# Substitutions in a minibinder against prefoldin subunit 2

The target is prefoldin subunit 2 from Blepharisma stoltei, and the binder is a helical protein of 86 residues.

Target sequence: MTEQAQQRYYQLRQEYGGVLGKITEFESEKREHLIVLENLRKVEPTRRCWRLVGDALVEKQVSEIIPALEQQCGNMDQVMEALFKKLKETEGELRQLEQLLGVKTDIKQTEPQPTQQKSSGVLVSS

Starting binder: GSEEKLEAAEEKLEAFFEGLKEKVDELIEEGKPEEARALVLLAVMLKPFDIIEEAEVEDPDDEEYIKRFIKRLIRRLIRAIRRRIQ

Here is the predicted structure of the unmutated complex.
Amino acid sequence: MTEQAQQRYYQLRQEYGGVLGKITEFESEKREHLIVLENLRKVEPTRRCWRLVGDALVEKQVSEIIPALEQQCGNMDQVMEALFKKLKETEGELRQLEQLLGVKTDIKQTEPQPTQQKSSGVLVSS
Amino acid sequence: GSEEKLEAAEEKLEAFFEGLKEKVDELIEEGKPEEARALVLLAVMLKPFDIIEEAEVEDPDDEEYIKRFIKRLIRRLIRAIRRRIQ
Repeated sequence: MTEQAQQRYYQLRQEYGGVLGKITEFESEKREHLIVLENLRKVEPTRRCWRLVGDALVEKQVSEIIPALEQQCGNMDQVMEALFKKLKETEGELRQLEQLLGVKTDIKQTEPQPTQQKSSGVLVSS
Repeated sequence: GSEEKLEAAEEKLEAFFEGLKEKVDELIEEGKPEEARALVLLAVMLKPFDIIEEAEVEDPDDEEYIKRFIKRLIRRLIRAIRRRIQ
């Protein structure tokens, strides 16, 4: 009984860290896309540009790129919302197991913080 | 001929990507890696069209060659930036 609870506790701790890592990666990618969008909205809608899709350069107009990037940001938001729900559920279960097992968890950071990520992001200009 | 136009485009593209790398390095040193990544995406999306049009590359075979050349430069730049951030 207690052995199974300890195994579940350590499994959930690994899951919590993995989910938090995924959220952090999506937050950084979204910030990158938002910077790109802010700049593209200042460019003429008919200006020609390239999008690298896999191994192909696909010619598009800026007016076509902006909605695609906005959709990508929306998709990331939906995934992150699901991940935040999973994070909160995992934290709640970890808190219950911590009280049952008498262990202390250091997983108090359940809300997203932009400062946990150090090295992700690529900028584009000119 | 058309070989001269292609060579001129290649020279301009190499200069552009080298200058871009310098700007990216500055932003990374300033602690702005998301701005550096956005800069690469924007610049790569837009500027090579201007360079190709200026060079008057018209032959479809030359156009395909220069697109492959640009893809090679993009991949090289992305690799270099990943090493700087990681």

The site on the target spans a helical stretch from Ser28 to Leu40, a loop containing Arg47, and strands carrying Cys49, Trp50, Leu52 and Leu57. The binder meets it with its second and third helices.

Every structure here, and every gain, loss or tie, is computed rather than measured. Each design adds substitutions to the incumbent, the best binder so far, and is compared with it.

## Design 1: glutamate 29 to aspartate, lysine 71 to valine

Binder Glu29 has no stable target contact. Lys71 lies against target Leu52 and Leu57 and hydrogen-bonds to the Asp55 backbone. The design outperforms the start in silico and becomes the incumbent. Asp29 stays out of contact, while Val71 keeps both leucines without the hydrogen bond. Valine plausibly suits this nonpolar patch, but the pose also shifts, and neither substitution is isolated.

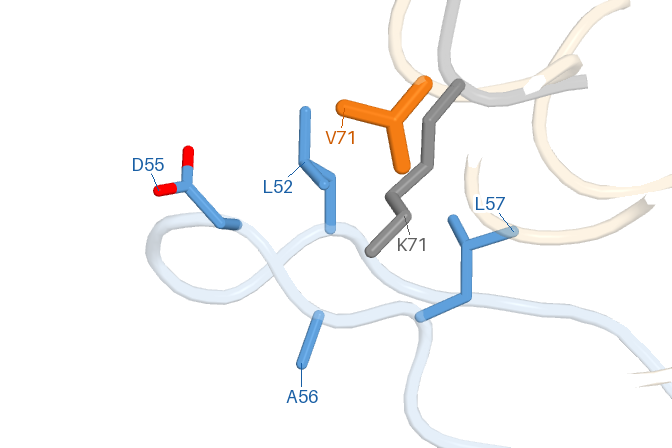
Lysine 71 to valine near target Leu52, Asp55 and Leu57, with the old side chain gray, the new one orange and target residues blue. In every panel, a dashed line is a polar contact in that particular model; the text goes by what most predictions agree on, which may be fewer bonds.

## Design 2: leucine 42 to histidine

Binder Leu42 rests against target Val36, Asn39 and Leu40. The substitution is predicted to be very harmful and is discarded. Of these, His42 reaches only Asn39, and neighbouring contacts disappear. A polar ring probably fits this largely hydrophobic surface poorly.

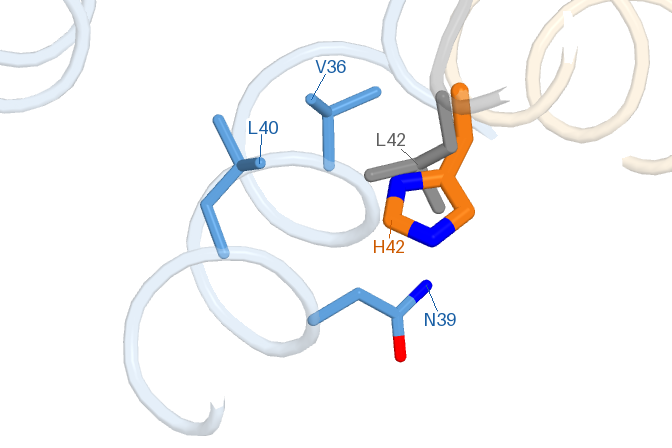
Leucine 42 to histidine, with target Val36, Asn39 and Leu40.

## Design 3: methionine 45 to leucine

Binder Met45 touches target Leu40, Cys49 and Ile65 and forms a backbone hydrogen bond with Trp50. The design scores far below the incumbent. Leu45 keeps only the backbone bond, suggesting that the pocket needs methionine's long, flexible chain as well as its hydrophobicity.

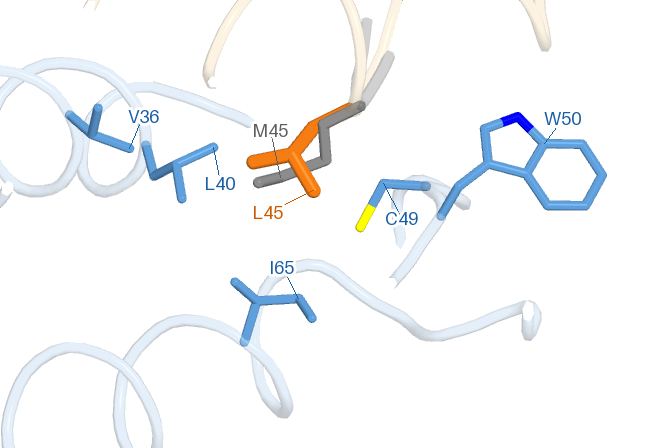
Methionine 45 to leucine, with target Leu40, Cys49, Trp50 and Ile65.

## Design 4: glutamate 35 to isoleucine, leucine 41 to tyrosine, leucine 46 to aspartate

Binder Glu35 contacts target Ile35, Leu41 contacts target Glu32 and Val36, and Leu46 contacts target Arg47. The predicted effect is negative, so the incumbent stands. The new isoleucine only grazes its partner, Tyr41 trades target Glu32 for Leu69, and Asp46 forms a salt bridge with target Arg47. That bridge may not repay lost packing, including binder Ile70 against target Trp50.

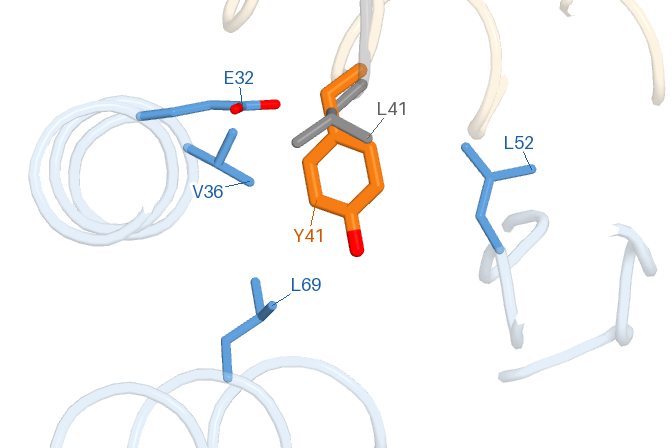
Leucine 41 to tyrosine, with target Glu32, Val36 and Leu69.

## Design 5: phenylalanine 49 to proline

Binder Phe49 lies across target Arg48, Cys49, Trp50 and Glu59. The substitution is predicted to be helpful and is carried forward. Pro49 touches only Arg48 and Trp50, but binder Met45 gains target Arg51 and binder Leu46 gains target Leu40. The small, rigid ring may let its neighbours settle more favorably.

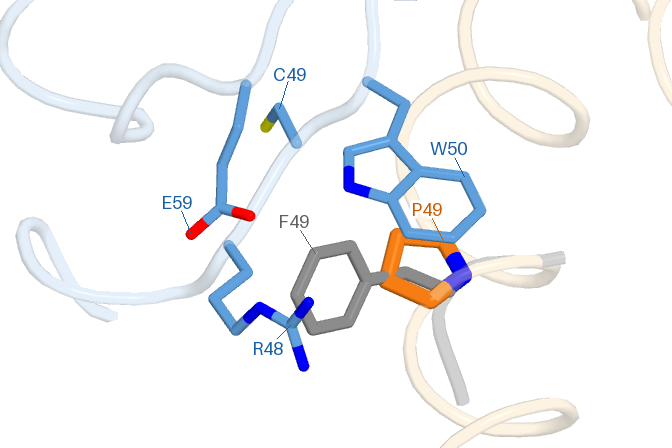
Phenylalanine 49 to proline, with target Arg48, Cys49, Trp50 and Glu59.

## Design 6: aspartate 50 to alanine, isoleucine 74 to phenylalanine

Binder Asp50 forms a salt bridge with target Arg47, and Ile74 skims target Leu52 and Leu57. The pair underperforms in silico and is dropped. Ala50 makes no stable contact, while Phe74 meets target Leu52 and Val124. Losing the charge pair may outweigh the added packing.

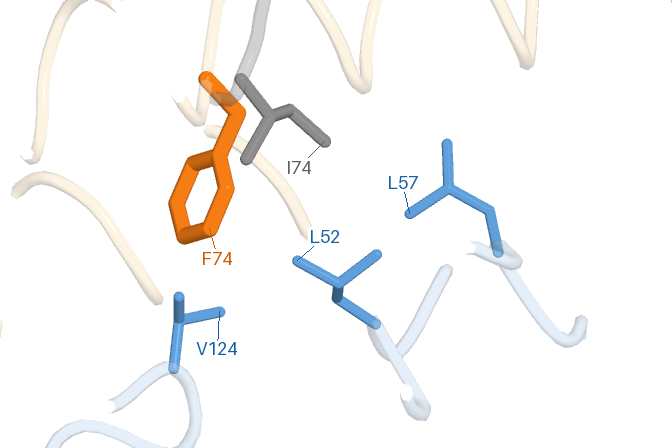
Isoleucine 74 to phenylalanine, with target Leu52, Leu57 and Val124.

## Design 7: leucine 42 to alanine, glutamate 53 to aspartate, isoleucine 70 to leucine

Binder Leu42 covers target Val36, Asn39 and Leu40, Glu53 pairs with target Arg48, and Ile70 touches target Trp50 and Leu57. The design falls far below the incumbent in score. Asp53 and Leu70 preserve their contacts, whereas Ala42 has none, making its short side chain the likeliest cause.

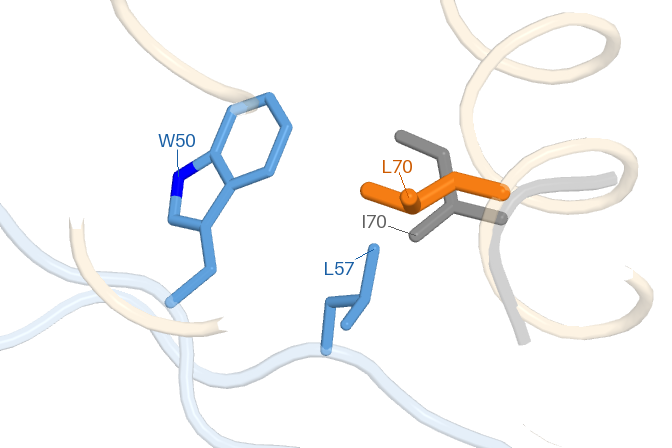
Isoleucine 70 to leucine, with target Trp50 and Leu57.

## Design 8: glutamate 35 to aspartate, arginine 37 to phenylalanine, leucine 42 to isoleucine

Binder Glu35 now only brushes target Ile35, Arg37 lies against target Glu32, and Leu42 has its usual partners. The combination is expected to reduce affinity and is set aside. Asp35 remains marginal, Phe37 adds target Ser120 and Leu123, and Ile42 misses target Leu40. Removing a positive charge beside target Glu32 may contribute.

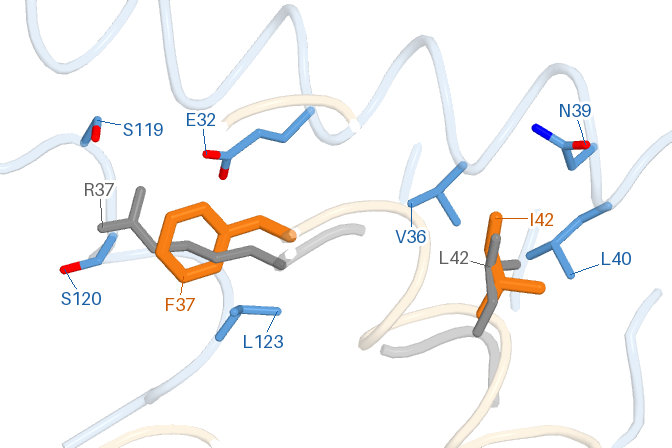
Arginine 37 to phenylalanine and leucine 42 to isoleucine, with target Glu32, Val36, Leu40 and Leu123.

## Design 9: leucine 42 to proline, leucine 46 to isoleucine, lysine 67 to leucine

Binder Leu42 and Leu46 share target Leu40, Leu46 also meets target Arg47, and Lys67 rests on target Trp50 and Leu57. The predicted effect is strongly negative, and nothing is retained. Pro42 touches only target Val36, Ile46 loses a backbone hydrogen bond to target Arg47, and Leu67 scarcely reaches target Leu57. Proline may also distort the helix here.

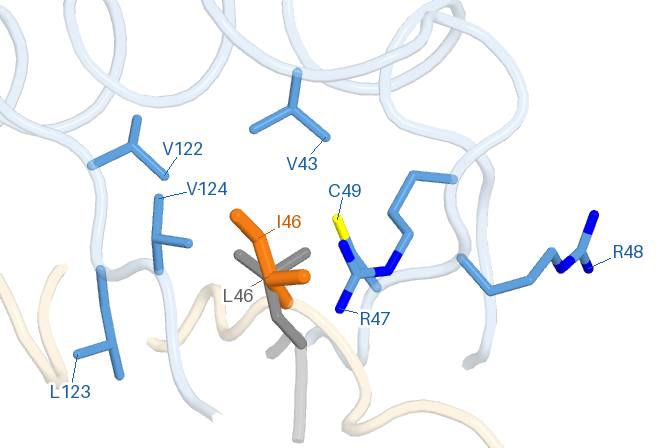
Leucine 46 to isoleucine, with target Val43, Arg47 and Cys49.

## Design 10: arginine 37 to proline, glutamate 53 to valine

Binder Arg37 contacts target Glu32, and Glu53 forms a salt bridge with target Arg48. The design underperforms the incumbent by a wide margin in silico. Pro37 still touches target Glu32, but Val53 cannot keep the bridge, and binder Glu34 loses its hydrogen bond to target Ser28 and its packing with Arg31. Proline probably disturbs this end of the helix.

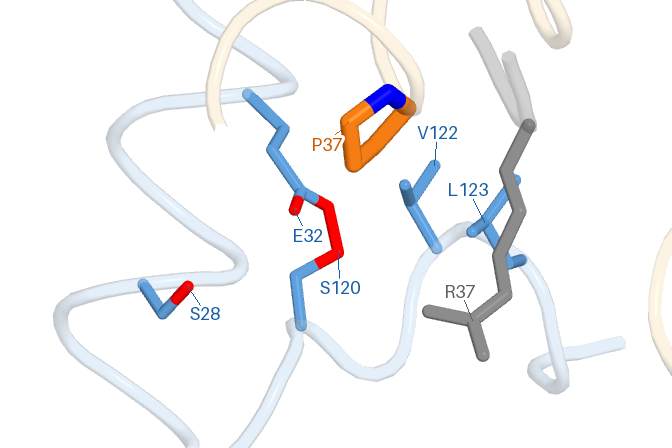
Arginine 37 to proline, with target Ser28, Glu32 and Leu123.

## Design 11: leucine 41 to histidine, proline 48 to valine, alanine 80 to histidine

Binder Leu41 touches target Glu32 and Val36, Pro48 touches target Trp50, and Ala80 has no stable contact. The design scores above the incumbent and replaces it. His41 keeps target Val36, Val48 keeps target Trp50, and His80 stays out of contact. Binder Met45 gains target Val36 and binder Leu46 gains target Cys49, so improved seating may be responsible, though no single substitution can be credited.

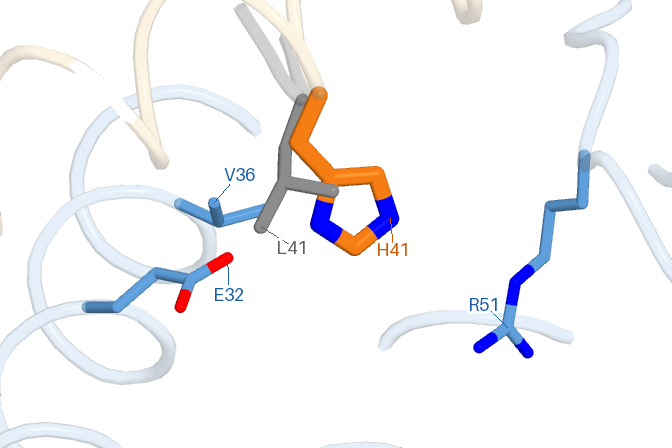
Leucine 41 to histidine, with target Glu32, Val36 and Arg51.

## Design 12: alanine 38 to histidine, methionine 45 to phenylalanine

Binder Ala38 sits against target Ile35, and Met45 against target Val36, Leu40 and Cys49. The pair is predicted to be very harmful and is rejected. No reliable binding arrangement emerges, so new contacts cannot be assigned. Either ring could crowd a close-fitting position.

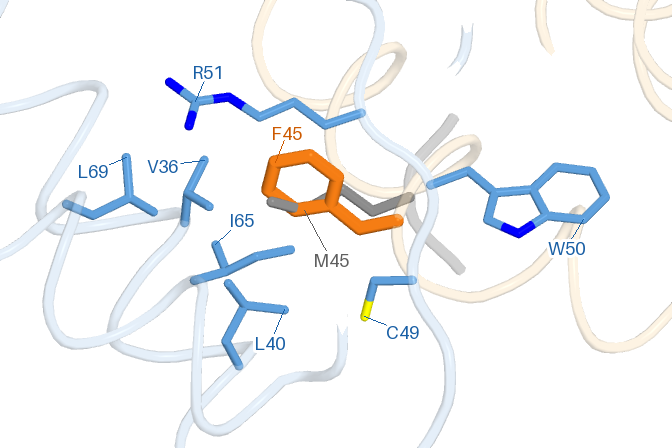
Methionine 45 to phenylalanine, with target Val36, Leu40, Cys49 and Trp50.

## Design 13: leucine 46 to phenylalanine, proline 49 to arginine

Binder Leu46 contacts target Leu40, Arg47 and Cys49, and Pro49 contacts target Trp50. The predicted effect is roughly neutral, and the incumbent remains. Phe46 adds target Val43 and Val62, while Arg49 pairs with target Glu59 but approaches the like-charged Arg48. Binder Leu42 loses its hydrophobic partners, so gains and losses may cancel.

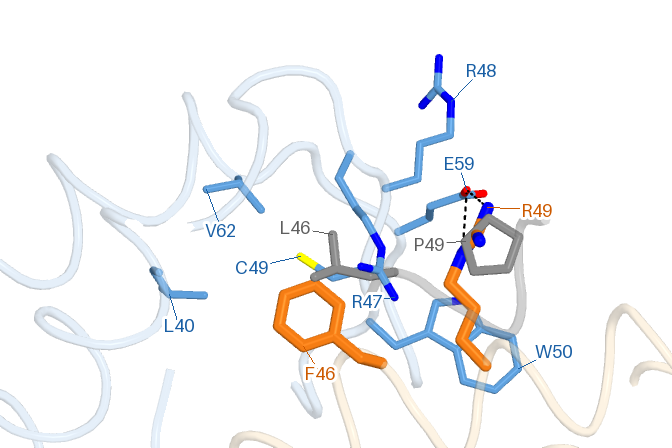
Leucine 46 to phenylalanine and proline 49 to arginine, with target Leu40, Arg48, Glu59 and Val62.

## Design 14: lysine 67 to tyrosine, isoleucine 70 to histidine

Both original binder residues lie against target Trp50 and Leu57. The design scores below the incumbent. His70 keeps both partners, Tyr67 keeps only Leu57, and binder Val71 loses target Leu52 and Leu57. The rings may push the third helix off the strands.

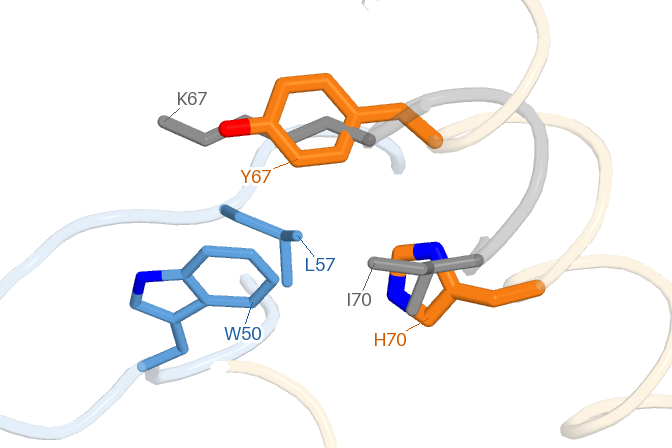
Lysine 67 to tyrosine and isoleucine 70 to histidine, with target Trp50 and Leu57.

## Design 15: glutamate 34 to aspartate, leucine 42 to isoleucine

Binder Glu34 hydrogen-bonds to target Ser28 and pairs with Arg31, while Leu42 covers target Val36, Asn39 and Leu40. The substitutions are predicted to be harmless but bring no clear gain and are not adopted. Asp34 preserves its interactions, and Ile42 gives up only target Leu40. Similar chemistry apparently suffices, which suggests isoleucine alone does not explain design 8.

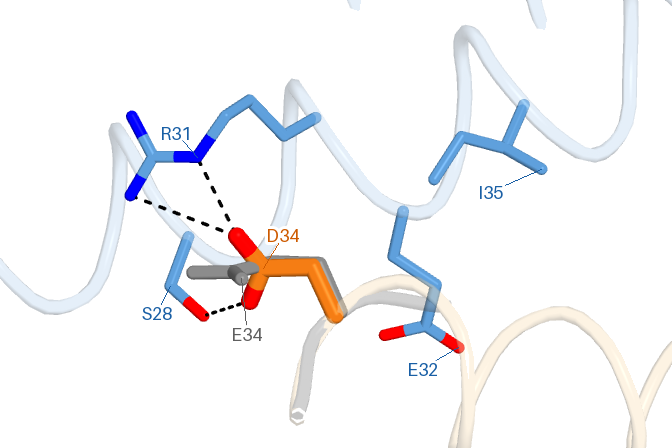
Glutamate 34 to aspartate, with target Ser28 and Arg31.

## Design 16: alanine 38 to lysine, arginine 75 to glutamate

Binder Ala38 touches target Ile35. Binder Arg75 pairs with target Asp55 and hydrogen-bonds to the Gly54 backbone. The design is expected to reduce affinity sharply and is discarded. Lys38 still meets target Ile35, but nearby contacts vanish, and Glu75 hardly reaches target Asp55. Crowding and charge repulsion are both plausible causes.

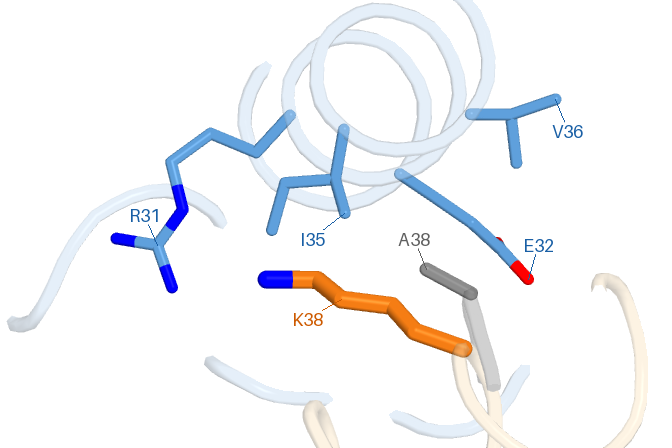
Alanine 38 to lysine, with target Arg31, Glu32 and Ile35.

## Design 17: glutamate 35 to tyrosine, arginine 37 to histidine, arginine 75 to lysine

Binder Glu35 contacts target Ile35, Arg37 now bonds to target Ser28 and Glu32, and Arg75 engages target Gly54 and Asp55. The predicted effect is negative, leaving the incumbent in place. Tyr35 keeps its partner, His37 hydrogen-bonds to target Glu32 without the salt bridge or Ser28 bonds, and Lys75 retains only target Asp55. Arginine's capacity for several simultaneous bonds probably matters.

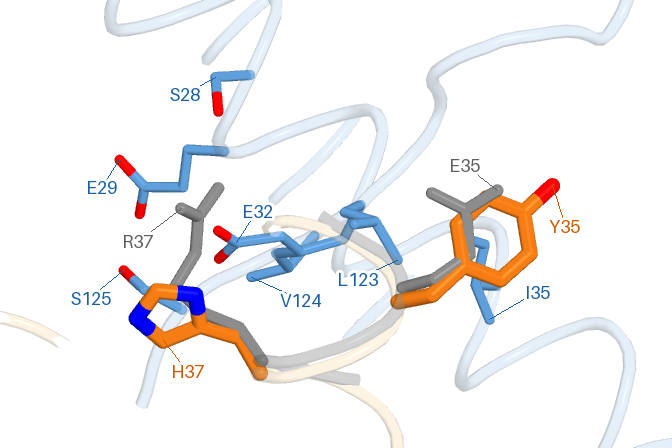
Arginine 37 to histidine and glutamate 35 to tyrosine, with target Ser28, Glu32 and Ile35.

## Design 18: leucine 42 to glutamine, leucine 46 to glutamate, lysine 67 to tyrosine

The binder's two leucines together cover target Val36, Asn39, Leu40, Arg47 and Cys49, and Lys67 touches target Trp50 and Leu57. This design underperforms in silico and is dropped. Gln42 hydrogen-bonds to target Asn39, Glu46 pairs with target Arg47, and Tyr67 loses target Leu57. The polar bonds seem not to replace the lost hydrophobic contact.

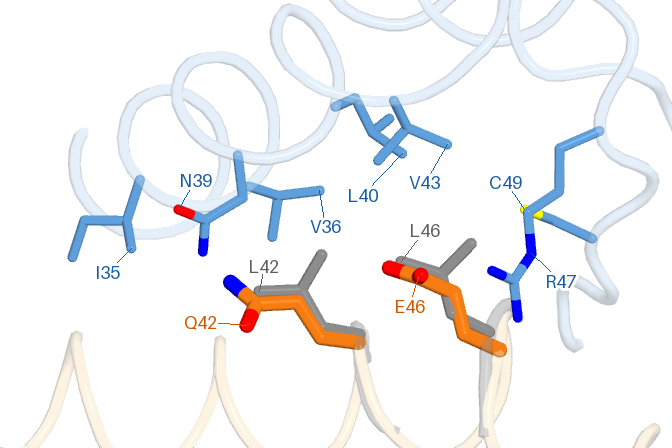
Leucine 46 to glutamate and leucine 42 to glutamine, with target Asn39, Leu40 and Arg47.

## Design 19: arginine 37 to phenylalanine, alanine 38 to glutamate

Binder Arg37 bonds to target Ser28 and Glu32, and Ala38 touches target Ile35. The pair scores far below the incumbent. Phe37 merely rests against target Glu32, and Glu38 adds a hydrogen bond to target Asn39, while binder Glu34 loses its bridge to target Arg31. Lost polar bonds and added bulk may both contribute.

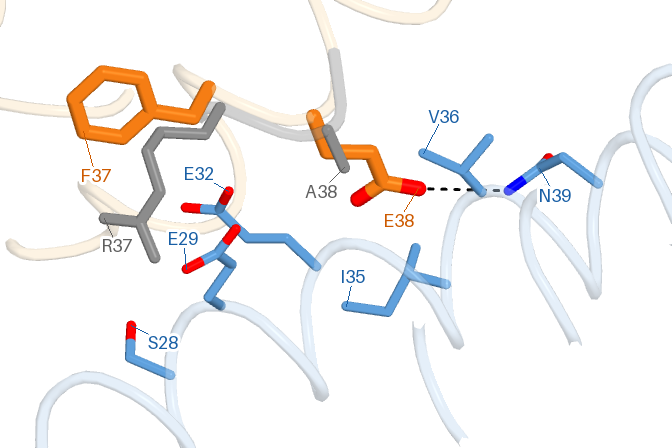
Alanine 38 to glutamate and arginine 37 to phenylalanine, with target Ser28, Glu32, Ile35 and Asn39.

## What the target wants from a binder

Design 11, which also carries the substitutions of designs 1 and 5, is the best overall. It scores far above the start, and its interface is predicted with confidence.

Final binder: GSEEKLEAAEEKLEAFFEGLKEKVDELIDEGKPEEARALVHLAVMLKVPDIIEEAEVEDPDDEEYIKRFIVRLIRRLIRHIRRRIQ

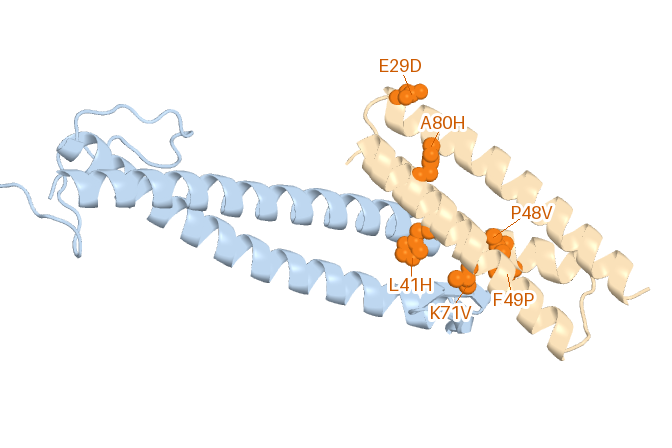
The final complex, with the target pale blue, the binder pale orange and side chains that differ from the start as orange spheres.

The predictions favor a hydrophobic centre on the binder: methionine at 45, leucine or isoleucine at 42, and a nonpolar residue at 46, together covering target Val36, Leu40 and Cys49. Binder Val48, Pro49, Ile52, Lys67 and Ile70 surround target Trp50, and binder Val71 meets target Leu52 and Leu57. Around this centre, they favor complementary charges: an acid at 34 for target Arg31, Arg37 for target Glu32, Asp50 for target Arg47, and Arg75 for target Asp55.

They disfavor histidine at binder position 42 and leucine at 45. Less certainly, because these substitutions come in combination, they argue against enlarging Ala38, proline at 37 or 42, rings at 67 and 70, an acid at 75, and trading central hydrophobic contacts for polar bonds.